Biochemist: The target is the Dictyostelium discoideum Rho GTPase-activating protein gacY: APLEDVINRPDNPGEIPVLFEKGIAYLSRRGLQVEGLFRLSGANSQIKSLRQGFDQGEDVDLEDVEDVHTVAGLLKLYLRELPSPLFPFDLYSSFIEISKGEQTKPQKVESLKLLLSLLPPANKALSKHLFKFLGKVIENSSVNKMNSVNLSIVFAPNLLKDKEGNVMDAVADAQFVNQVVQLILDNINILF

The starting antibody Fv, numbered sequentially along each chain, is: VH: QVQLVQSGAEVKKPGSSVKVSCKASGGTFSDYAMNWVRQAPGQGLEWIGQIIPIFGTANYNAKFQGRVTITVDKSTTTAYMELSSLRSEDTAVYFCARGPYYDFWSGSFDYWGQGTTVTVSS VL: DIQMTQSPSSLSASVGDRVTITCKASQDISSYVAWYQQKPGKAPKFLIYAASSLQSGVPDRFSGSGSGTDFTLTISSLQPEDFATYFCQQYDSYPYTFGQGTKLEIK

Computed backbone of the complex, before any changes:
Amino acid sequence: APLEDVINRPDNPGEIPVLFEKGIAYLSRRGLQVEGLFRLSGANSQIKSLRQGFDQGEDVDLEDVEDVHTVAGLLKLYLRELPSPLFPFDLYSSFIEISKGEQTKPQKVESLKLLLSLLPPANKALSKHLFKFLGKVIENSSVNKMNSVNLSIVFAPNLLKDKEGNVMDAVADAQFVNQVVQLILDNINILF
Amino acid sequence: QVQLVQSGAEVKKPGSSVKVSCKASGGTFSDYAMNWVRQAPGQGLEWIGQIIPIFGTANYNAKFQGRVTITVDKSTTTAYMELSSLRSEDTAVYFCARGPYYDFWSGSFDYWGQGTTVTVSS
Amino acid sequence: DIQMTQSPSSLSASVGDRVTITCKASQDISSYVAWYQQKPGKAPKFLIYAASSLQSGVPDRFSGSGSGTDFTLTISSLQPEDFATYFCQQYDSYPYTFGQGTKLEIK
Repeated sequence: APLEDVINRPDNPGEIPVLFEKGIAYLSRRGLQVEGLFRLSGANSQIKSLRQGFDQGEDVDLEDVEDVHTVAGLLKLYLRELPSPLFPFDLYSSFIEISKGEQTKPQKVESLKLLLSLLPPANKALSKHLFKFLGKVIENSSVNKMNSVNLSIVFAPNLLKDKEGNVMDAVADAQFVNQVVQLILDNINILF
Repeated sequence: QVQLVQSGAEVKKPGSSVKVSCKASGGTFSDYAMNWVRQAPGQGLEWIGQIIPIFGTANYNAKFQGRVTITVDKSTTTAYMELSSLRSEDTAVYFCARGPYYDFWSGSFDYWGQGTTVTVSS
Repeated sequence: DIQMTQSPSSLSASVGDRVTITCKASQDISSYVAWYQQKPGKAPKFLIYAASSLQSGVPDRFSGSGSGTDFTLTISSLQPEDFATYFCQQYDSYPYTFGQGTKLEIK
């Protein structure tokens, strides 16, 4: 379902999907010191089952989930399966042009600030919650081993996609997609 | 055309090590993991571990933890598996196999190397 | 570790026969199953992923089905080149594990 539809459901009281609210809360308590958070794999069948529970409006209790990587995978799966990516299709080329450009890093950050201000309200709210949480993951990277480089690799393909891209074009752009997400991750306090 | 070409057969003594190579060609690097699977004579298949080249990190079957090291050289698109403290029960054909890597839905193996026979005998 | 149990361990059939091979997982793995064909002295060949999705280039006489714990590979009309050993594999969680194999022989 589109992100806007999810946040307007009666069973979704907050400004972000309840799946994300509960997932971030869980990972904030249990995940920040876990090696390979978001990189290592949880059981695919458990992740799918949890996703289906949230999709059906069930009151899913993540506290029963023992494997932290299952909850991390749930958040990634949600982002990947959005009908329109968190960073929408029509902004993809704008994000890539920032990465490709010859501007200085401070200039690129100013361009990113403007570009992020163009996100729809629901996308903006989810982005803020997600990246503020990822900032906490980075602060704990000495233990969890997930710095901005590692997180950009994991999250970039889940955050933005070329609507008309094919496999060969996706290979050509992959470094730029990773780089722009890394730049966002390196500047969370300025951008959010 | 994706191809995985492995190094040649090895005969080893117990207690020694073997390092098998697997050169990939004809595909892209960014979206796959390289796996190692072995098959003892007349036996089934056993997953040893994988490396995810974009991270440069390996995941191992606990059965082999401490004896196996999986690495990659991105510049030559070659993966390596080194197994130490060899025993006679390590006699097997060792295959490299790749599958797509993204969001941990990968784990099926679409292309396989030809296999490398490792014989451990005194 | 998730155990994958295939049956039968071997079977004899004639060209043109319909053949069914089963694979049972020790726990619910949804549809995270692949199937492979292996001929003597050769590497396994990828046939099916996600329990039922046919890999490009695989003849449509091969099909897969199942979800949860019970999975089936079917060959609708056996051809001479189909005599081989077949393996199922789960990829729900680490370590990835294989069934013991089913040897399909000429009757």

Structural biologist: All the structures and binding outcomes here are predictions, with no measurements behind them.

Biochemist: What do heavy-chain I52Y and S108Y do?

Structural biologist: Computed binding is essentially unchanged, so the parent sequence stays. Tyr52 only grazes target Arg39 and Tyr108 finds no steady partner, though heavy-chain Trp105 now meets target Lys48.

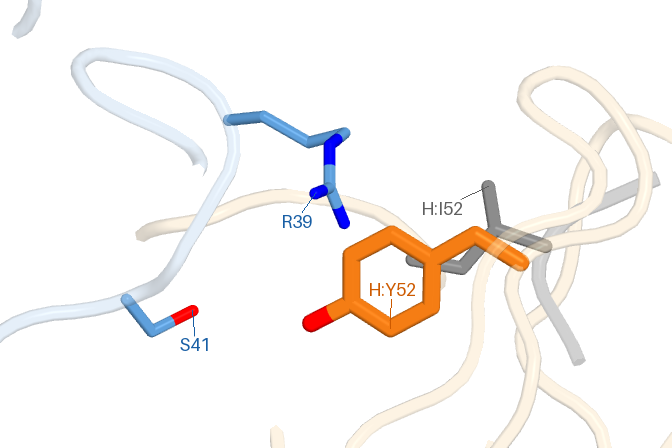
Heavy-chain I52Y, old side chain gray and new orange, with target Arg39 and Ser41 in blue. Throughout, dashed lines are the polar contacts of just the one model drawn; the discussion ignores those that don't recur across predictions.

Biochemist: And heavy-chain G27Y and S108Y with light-chain L54R?

Structural biologist: A large predicted loss. None of these positions had a steady contact, and the new complex is too uncertain to explain why.

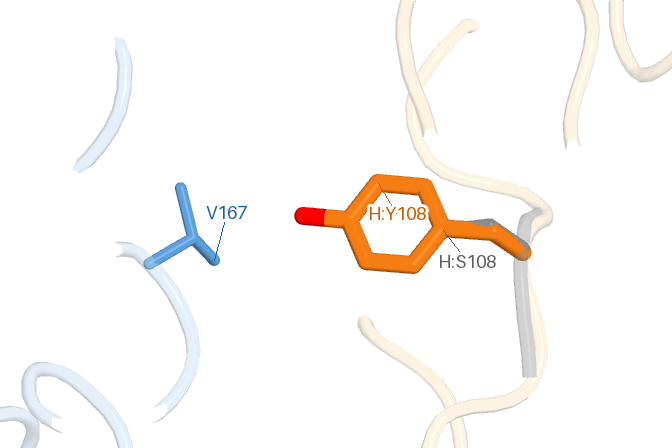
Heavy-chain S108Y with target Val167, the old binder overlaid on the new pose.

Biochemist: What about heavy-chain S108Y with light-chain Y96W?

Structural biologist: Computed binding goes up, making this the parent sequence. Neither position steadily touches the target, before or after. Heavy-chain Trp105 gains contact with target Lys48, but it also did in the first design, so contacts leave the gain unexplained.

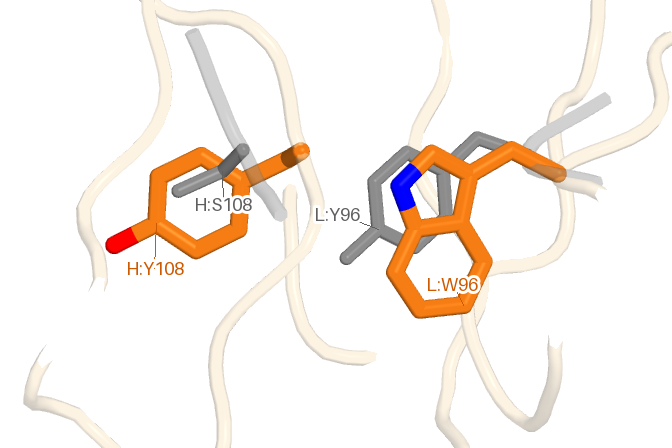
Heavy-chain S108Y and light-chain Y96W, with no target residue close enough to draw.

Biochemist: Next, heavy-chain N59W with light-chain W96Y?

Structural biologist: Predicted affinity is far lower. Neither position had a steady partner, and the antibody can no longer be placed reliably. Tryptophan may be too bulky at 59, but that mutation isn't isolated.

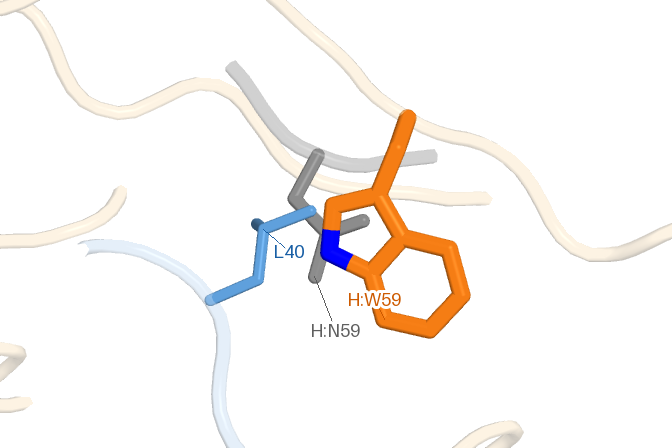
Heavy-chain N59W with target Leu40.

Biochemist: And heavy-chain W105D with light-chain W96Y?

Structural biologist: A predicted gain, and both enter the parent sequence. In CDR-H3, Trp105 lay against target Lys48 and Leu77; Asp105 instead forms a salt bridge with target Arg80. Heavy-chain Asp103 also pairs with target Lys76, suggesting this basic patch suits acids. Light-chain 96 still has no steady contact.

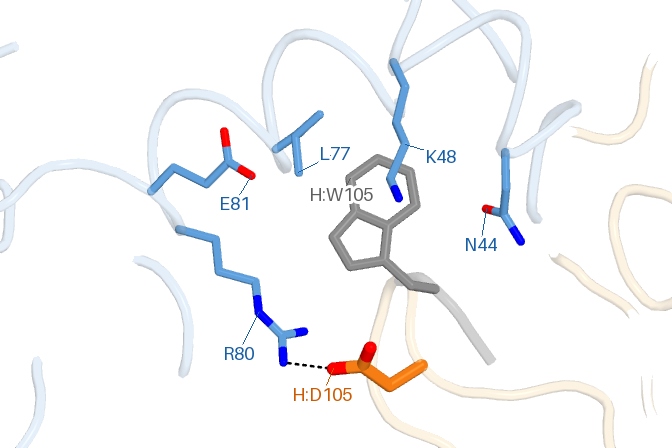
Heavy-chain W105D with target Asn44, Lys48, Leu77, Arg80 and Glu81.

Biochemist: How does heavy-chain D105W fare with light-chain S30E?

Structural biologist: Computed binding probably goes down, so neither stays. Light-chain Glu30 keeps serine's contact with target Ser45 and adds a salt bridge to target Lys48. Heavy-chain Trp105 trades the bridge to target Arg80 for packing, which may cost more than Glu30 supplies.

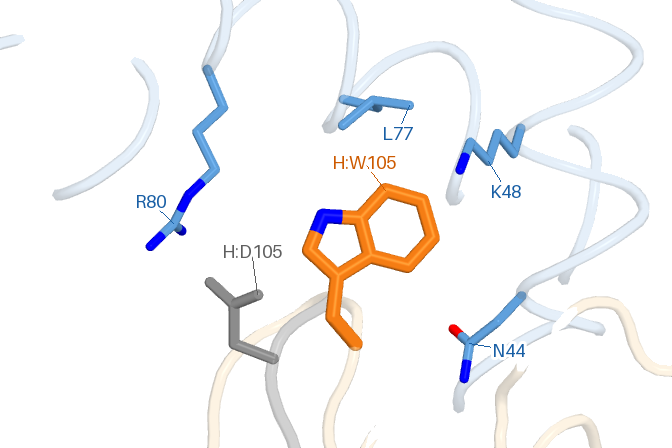
Heavy-chain D105W with target Asn44, Lys48, Leu77 and Arg80.

Biochemist: What about heavy-chain D31Y and T57E?

Structural biologist: The modelled interface improves, and both carry forward. In CDR-H1, Tyr31 hydrogen-bonds to target Asn178, where the shorter aspartate had no partner. In CDR-H2, Glu57 still rests against target Arg39, but loses threonine's hydrogen bond and approaches the like-charged target Glu35. Heavy-chain Asp105 gains a bridge to target Lys48. The new bonds plausibly outweigh the repulsion, though neither mutation is isolated.

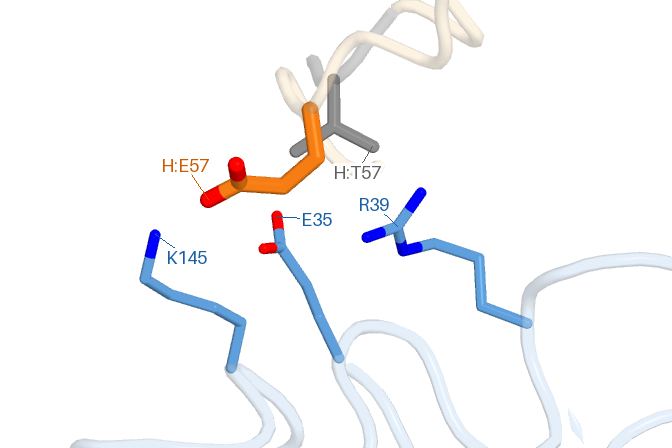
Heavy-chain T57E with target Glu35, Arg39 and Lys145.

Biochemist: And heavy-chain E57T, F104W and D105E?

Structural biologist: Predicted affinity is lower. Thr57 recovers its hydrogen bond to target Arg39. However, Phe104 fitted against target Gly73, Lys76, Leu77 and Arg80, of which Trp104 keeps only Leu77, and Glu105 loses the bridge to target Lys48. The larger side chains may fit this helical surface poorly.

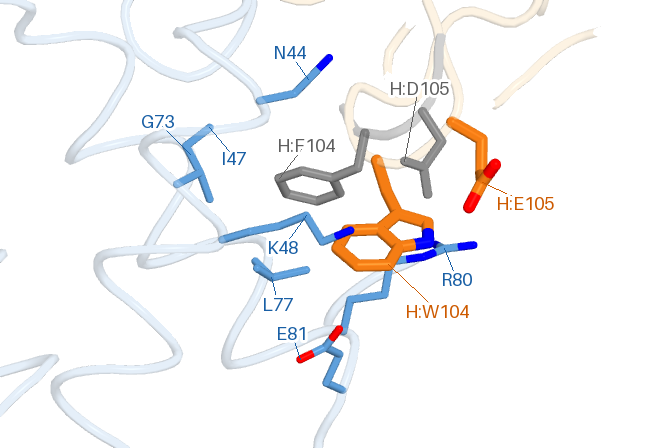
Heavy-chain F104W and D105E with target residues including Lys48, Gly73, Leu77 and Arg80.

Biochemist: What follows from heavy-chain Y31D, E57T and D105H?

Structural biologist: Computed binding drops sharply. Asp31 loses the bond to target Asn178, and His105, probably neutral, loses the bridge to target Lys48. Thr57's restored bond to target Arg39 apparently cannot compensate.

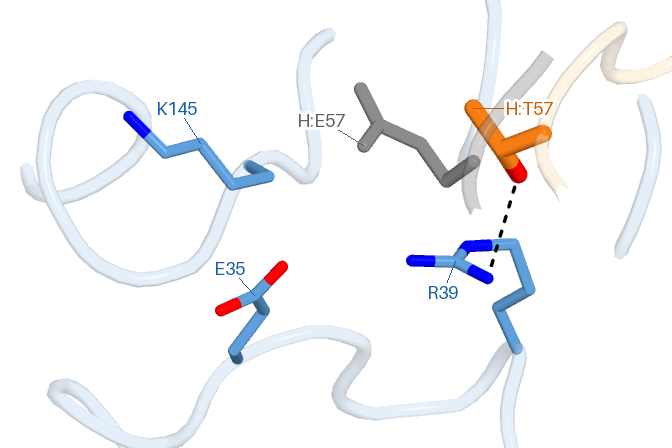
Heavy-chain E57T with target Glu35, Arg39 and Lys145.

Biochemist: And heavy-chain I52Y alone?

Structural biologist: Predicted affinity is higher, and Tyr52 joins the parent sequence. Like isoleucine, it makes no steady target contact. Yet heavy-chain Tyr102 now touches target Val154 and hydrogen-bonds to the backbone of target Phe38 and Arg39, while heavy-chain Tyr101 releases that Arg39 backbone. The new CDR-H2 ring may help position CDR-H3, perhaps only in this background, since the first design showed no gain.

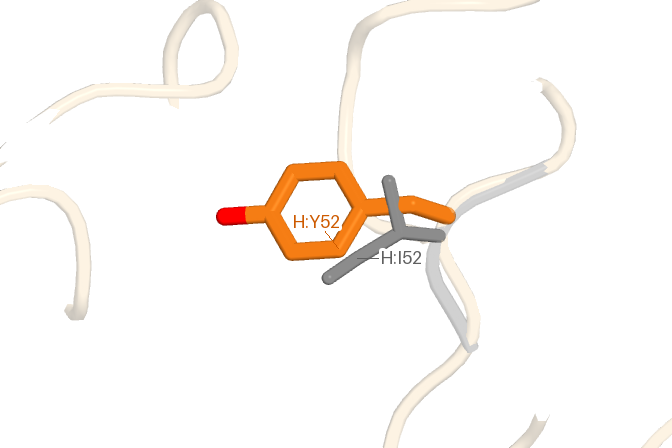
Heavy-chain I52Y, with no target residue near enough to show.

Biochemist: How about heavy-chain Q50Y and F104Y?

Structural biologist: The modelled interface deteriorates. Position 50, previously without a partner, just brushes target Leu40. Tyr104 hydrogen-bonds to target Arg80 but leaves target Gly73 and Lys76, and heavy-chain Tyr102 loses its bonds to target Phe38 and Arg39. Accommodating the tyrosines may displace CDR-H3.

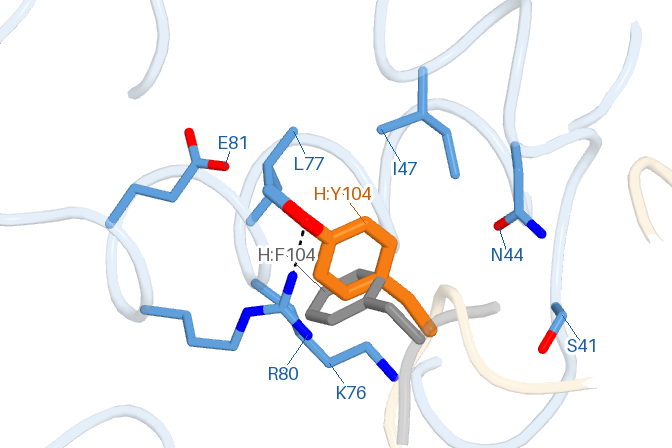
Heavy-chain F104Y with target residues including Ile47, Lys76, Leu77 and Arg80.

Biochemist: And heavy-chain A33S and D105W with light-chain A50S?

Structural biologist: That gives a predicted loss. Neither serine finds a steady partner, nor did the alanines. Heavy-chain Trp105 spreads over target Asn44, Ile47, Leu77 and Arg80, which seems a poor exchange for the bridge to target Lys48 and heavy-chain Tyr102's backbone bonds.

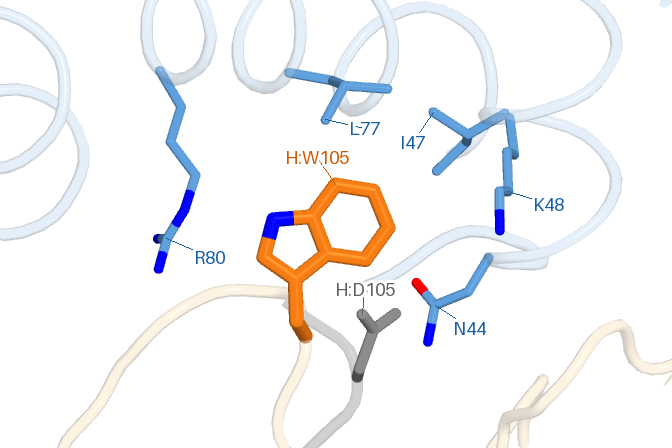
Heavy-chain D105W with target Asn44, Ile47, Lys48, Leu77 and Arg80.

Biochemist: What does heavy-chain F55S do?

Structural biologist: Computed binding goes far down. In CDR-H2, Phe55 nestles against target Arg39, Asn150, Ile153 and Val154; small, polar serine scarcely reaches Ile153. The antibody shifts, separating heavy-chain Ile54 from target Ile153 and heavy-chain Tyr31 from target Asn178. The ring appears to be a hydrophobic anchor.

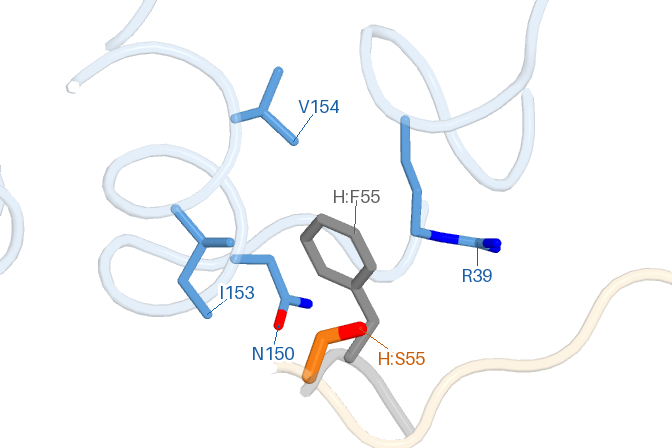
Heavy-chain F55S with target Arg39, Asn150, Ile153 and Val154.

Biochemist: And heavy-chain F104Y with light-chain A50S?

Structural biologist: Predicted affinity falls. Light-chain 50 remains without a partner, while heavy-chain Tyr104 again loses target Gly73 and Lys76. Heavy-chain Tyr102's backbone bonds and Asp105's salt bridge also go. The recurring pattern suggests the added hydroxyl at 104 fits badly.

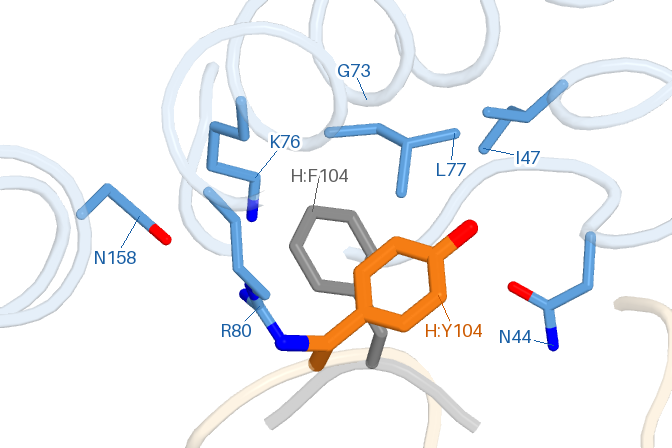
Heavy-chain F104Y with target residues including Gly73, Lys76, Leu77 and Arg80.

Biochemist: What about heavy-chain Q50Y and D105W with light-chain S31D?

Structural biologist: Computed binding goes down. Light-chain 31, previously unengaged, takes over the bridge to target Lys48. Heavy-chain Trp105 moves to target Arg39, Leu40 and Ser41, and heavy-chain Tyr50 skims Leu40. Heavy-chain Phe55 loses target Asn150, so the new contacts may come at the expense of the existing fit.

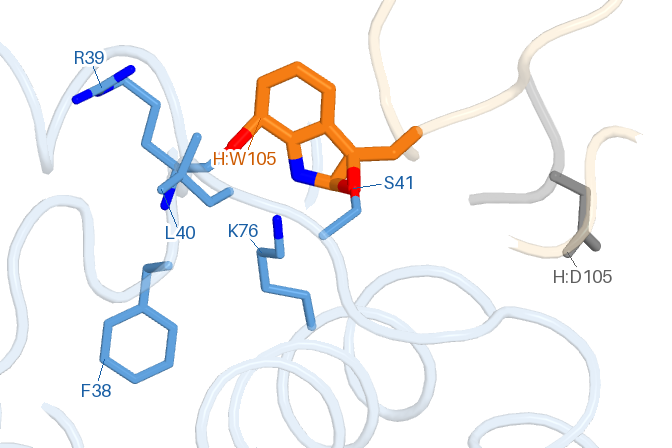
Heavy-chain D105W with target Phe38, Arg39, Leu40, Ser41 and Lys76, the old binder overlaid on the new pose.

Biochemist: Which design comes out best?

Structural biologist: The one carrying heavy-chain D31Y, I52Y, T57E, W105D and S108Y with the original light chain. Its interface is confidently modelled, and its predicted affinity is far above the starting design's: VH: QVQLVQSGAEVKKPGSSVKVSCKASGGTFSYYAMNWVRQAPGQGLEWIGQIYPIFGEANYNAKFQGRVTITVDKSTTTAYMELSSLRSEDTAVYFCARGPYYDFDSGYFDYWGQGTTVTVSS VL: DIQMTQSPSSLSASVGDRVTITCKASQDISSYVAWYQQKPGKAPKFLIYAASSLQSGVPDRFSGSGSGTDFTLTISSLQPEDFATYFCQQYDSYPYTFGQGTKLEIK

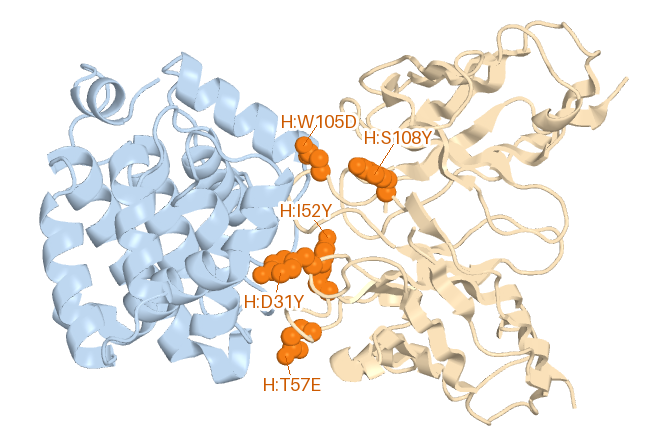
The whole final complex, target pale blue and binder pale orange, with side chains that differ from the start as orange spheres.

Biochemist: So what does this target want from a binder?

Structural biologist: The predictions favor phenylalanine at heavy-chain 55, against target Ile153 and Val154, and at heavy-chain 104, against the target helix from Gly73 to Arg80. They favor short acids beside it, with heavy-chain Asp103 and Asp105 pairing with target Arg80 and Lys48. Heavy-chain Tyr31 and Tyr102 supply hydrogen bonds, while heavy-chain Tyr52 seems to help indirectly. Light-chain Tyr32, Tyr91 and Asp92 hold target Asn44 and Ser45, though no design varies them.

They argue most clearly against shrinking heavy-chain Phe55 to serine. From combined mutations only, they also disfavor larger rings at heavy-chain 104, replacing heavy-chain Asp105 with tryptophan, glutamate or histidine, and adding bulk at heavy-chain 50 or 59.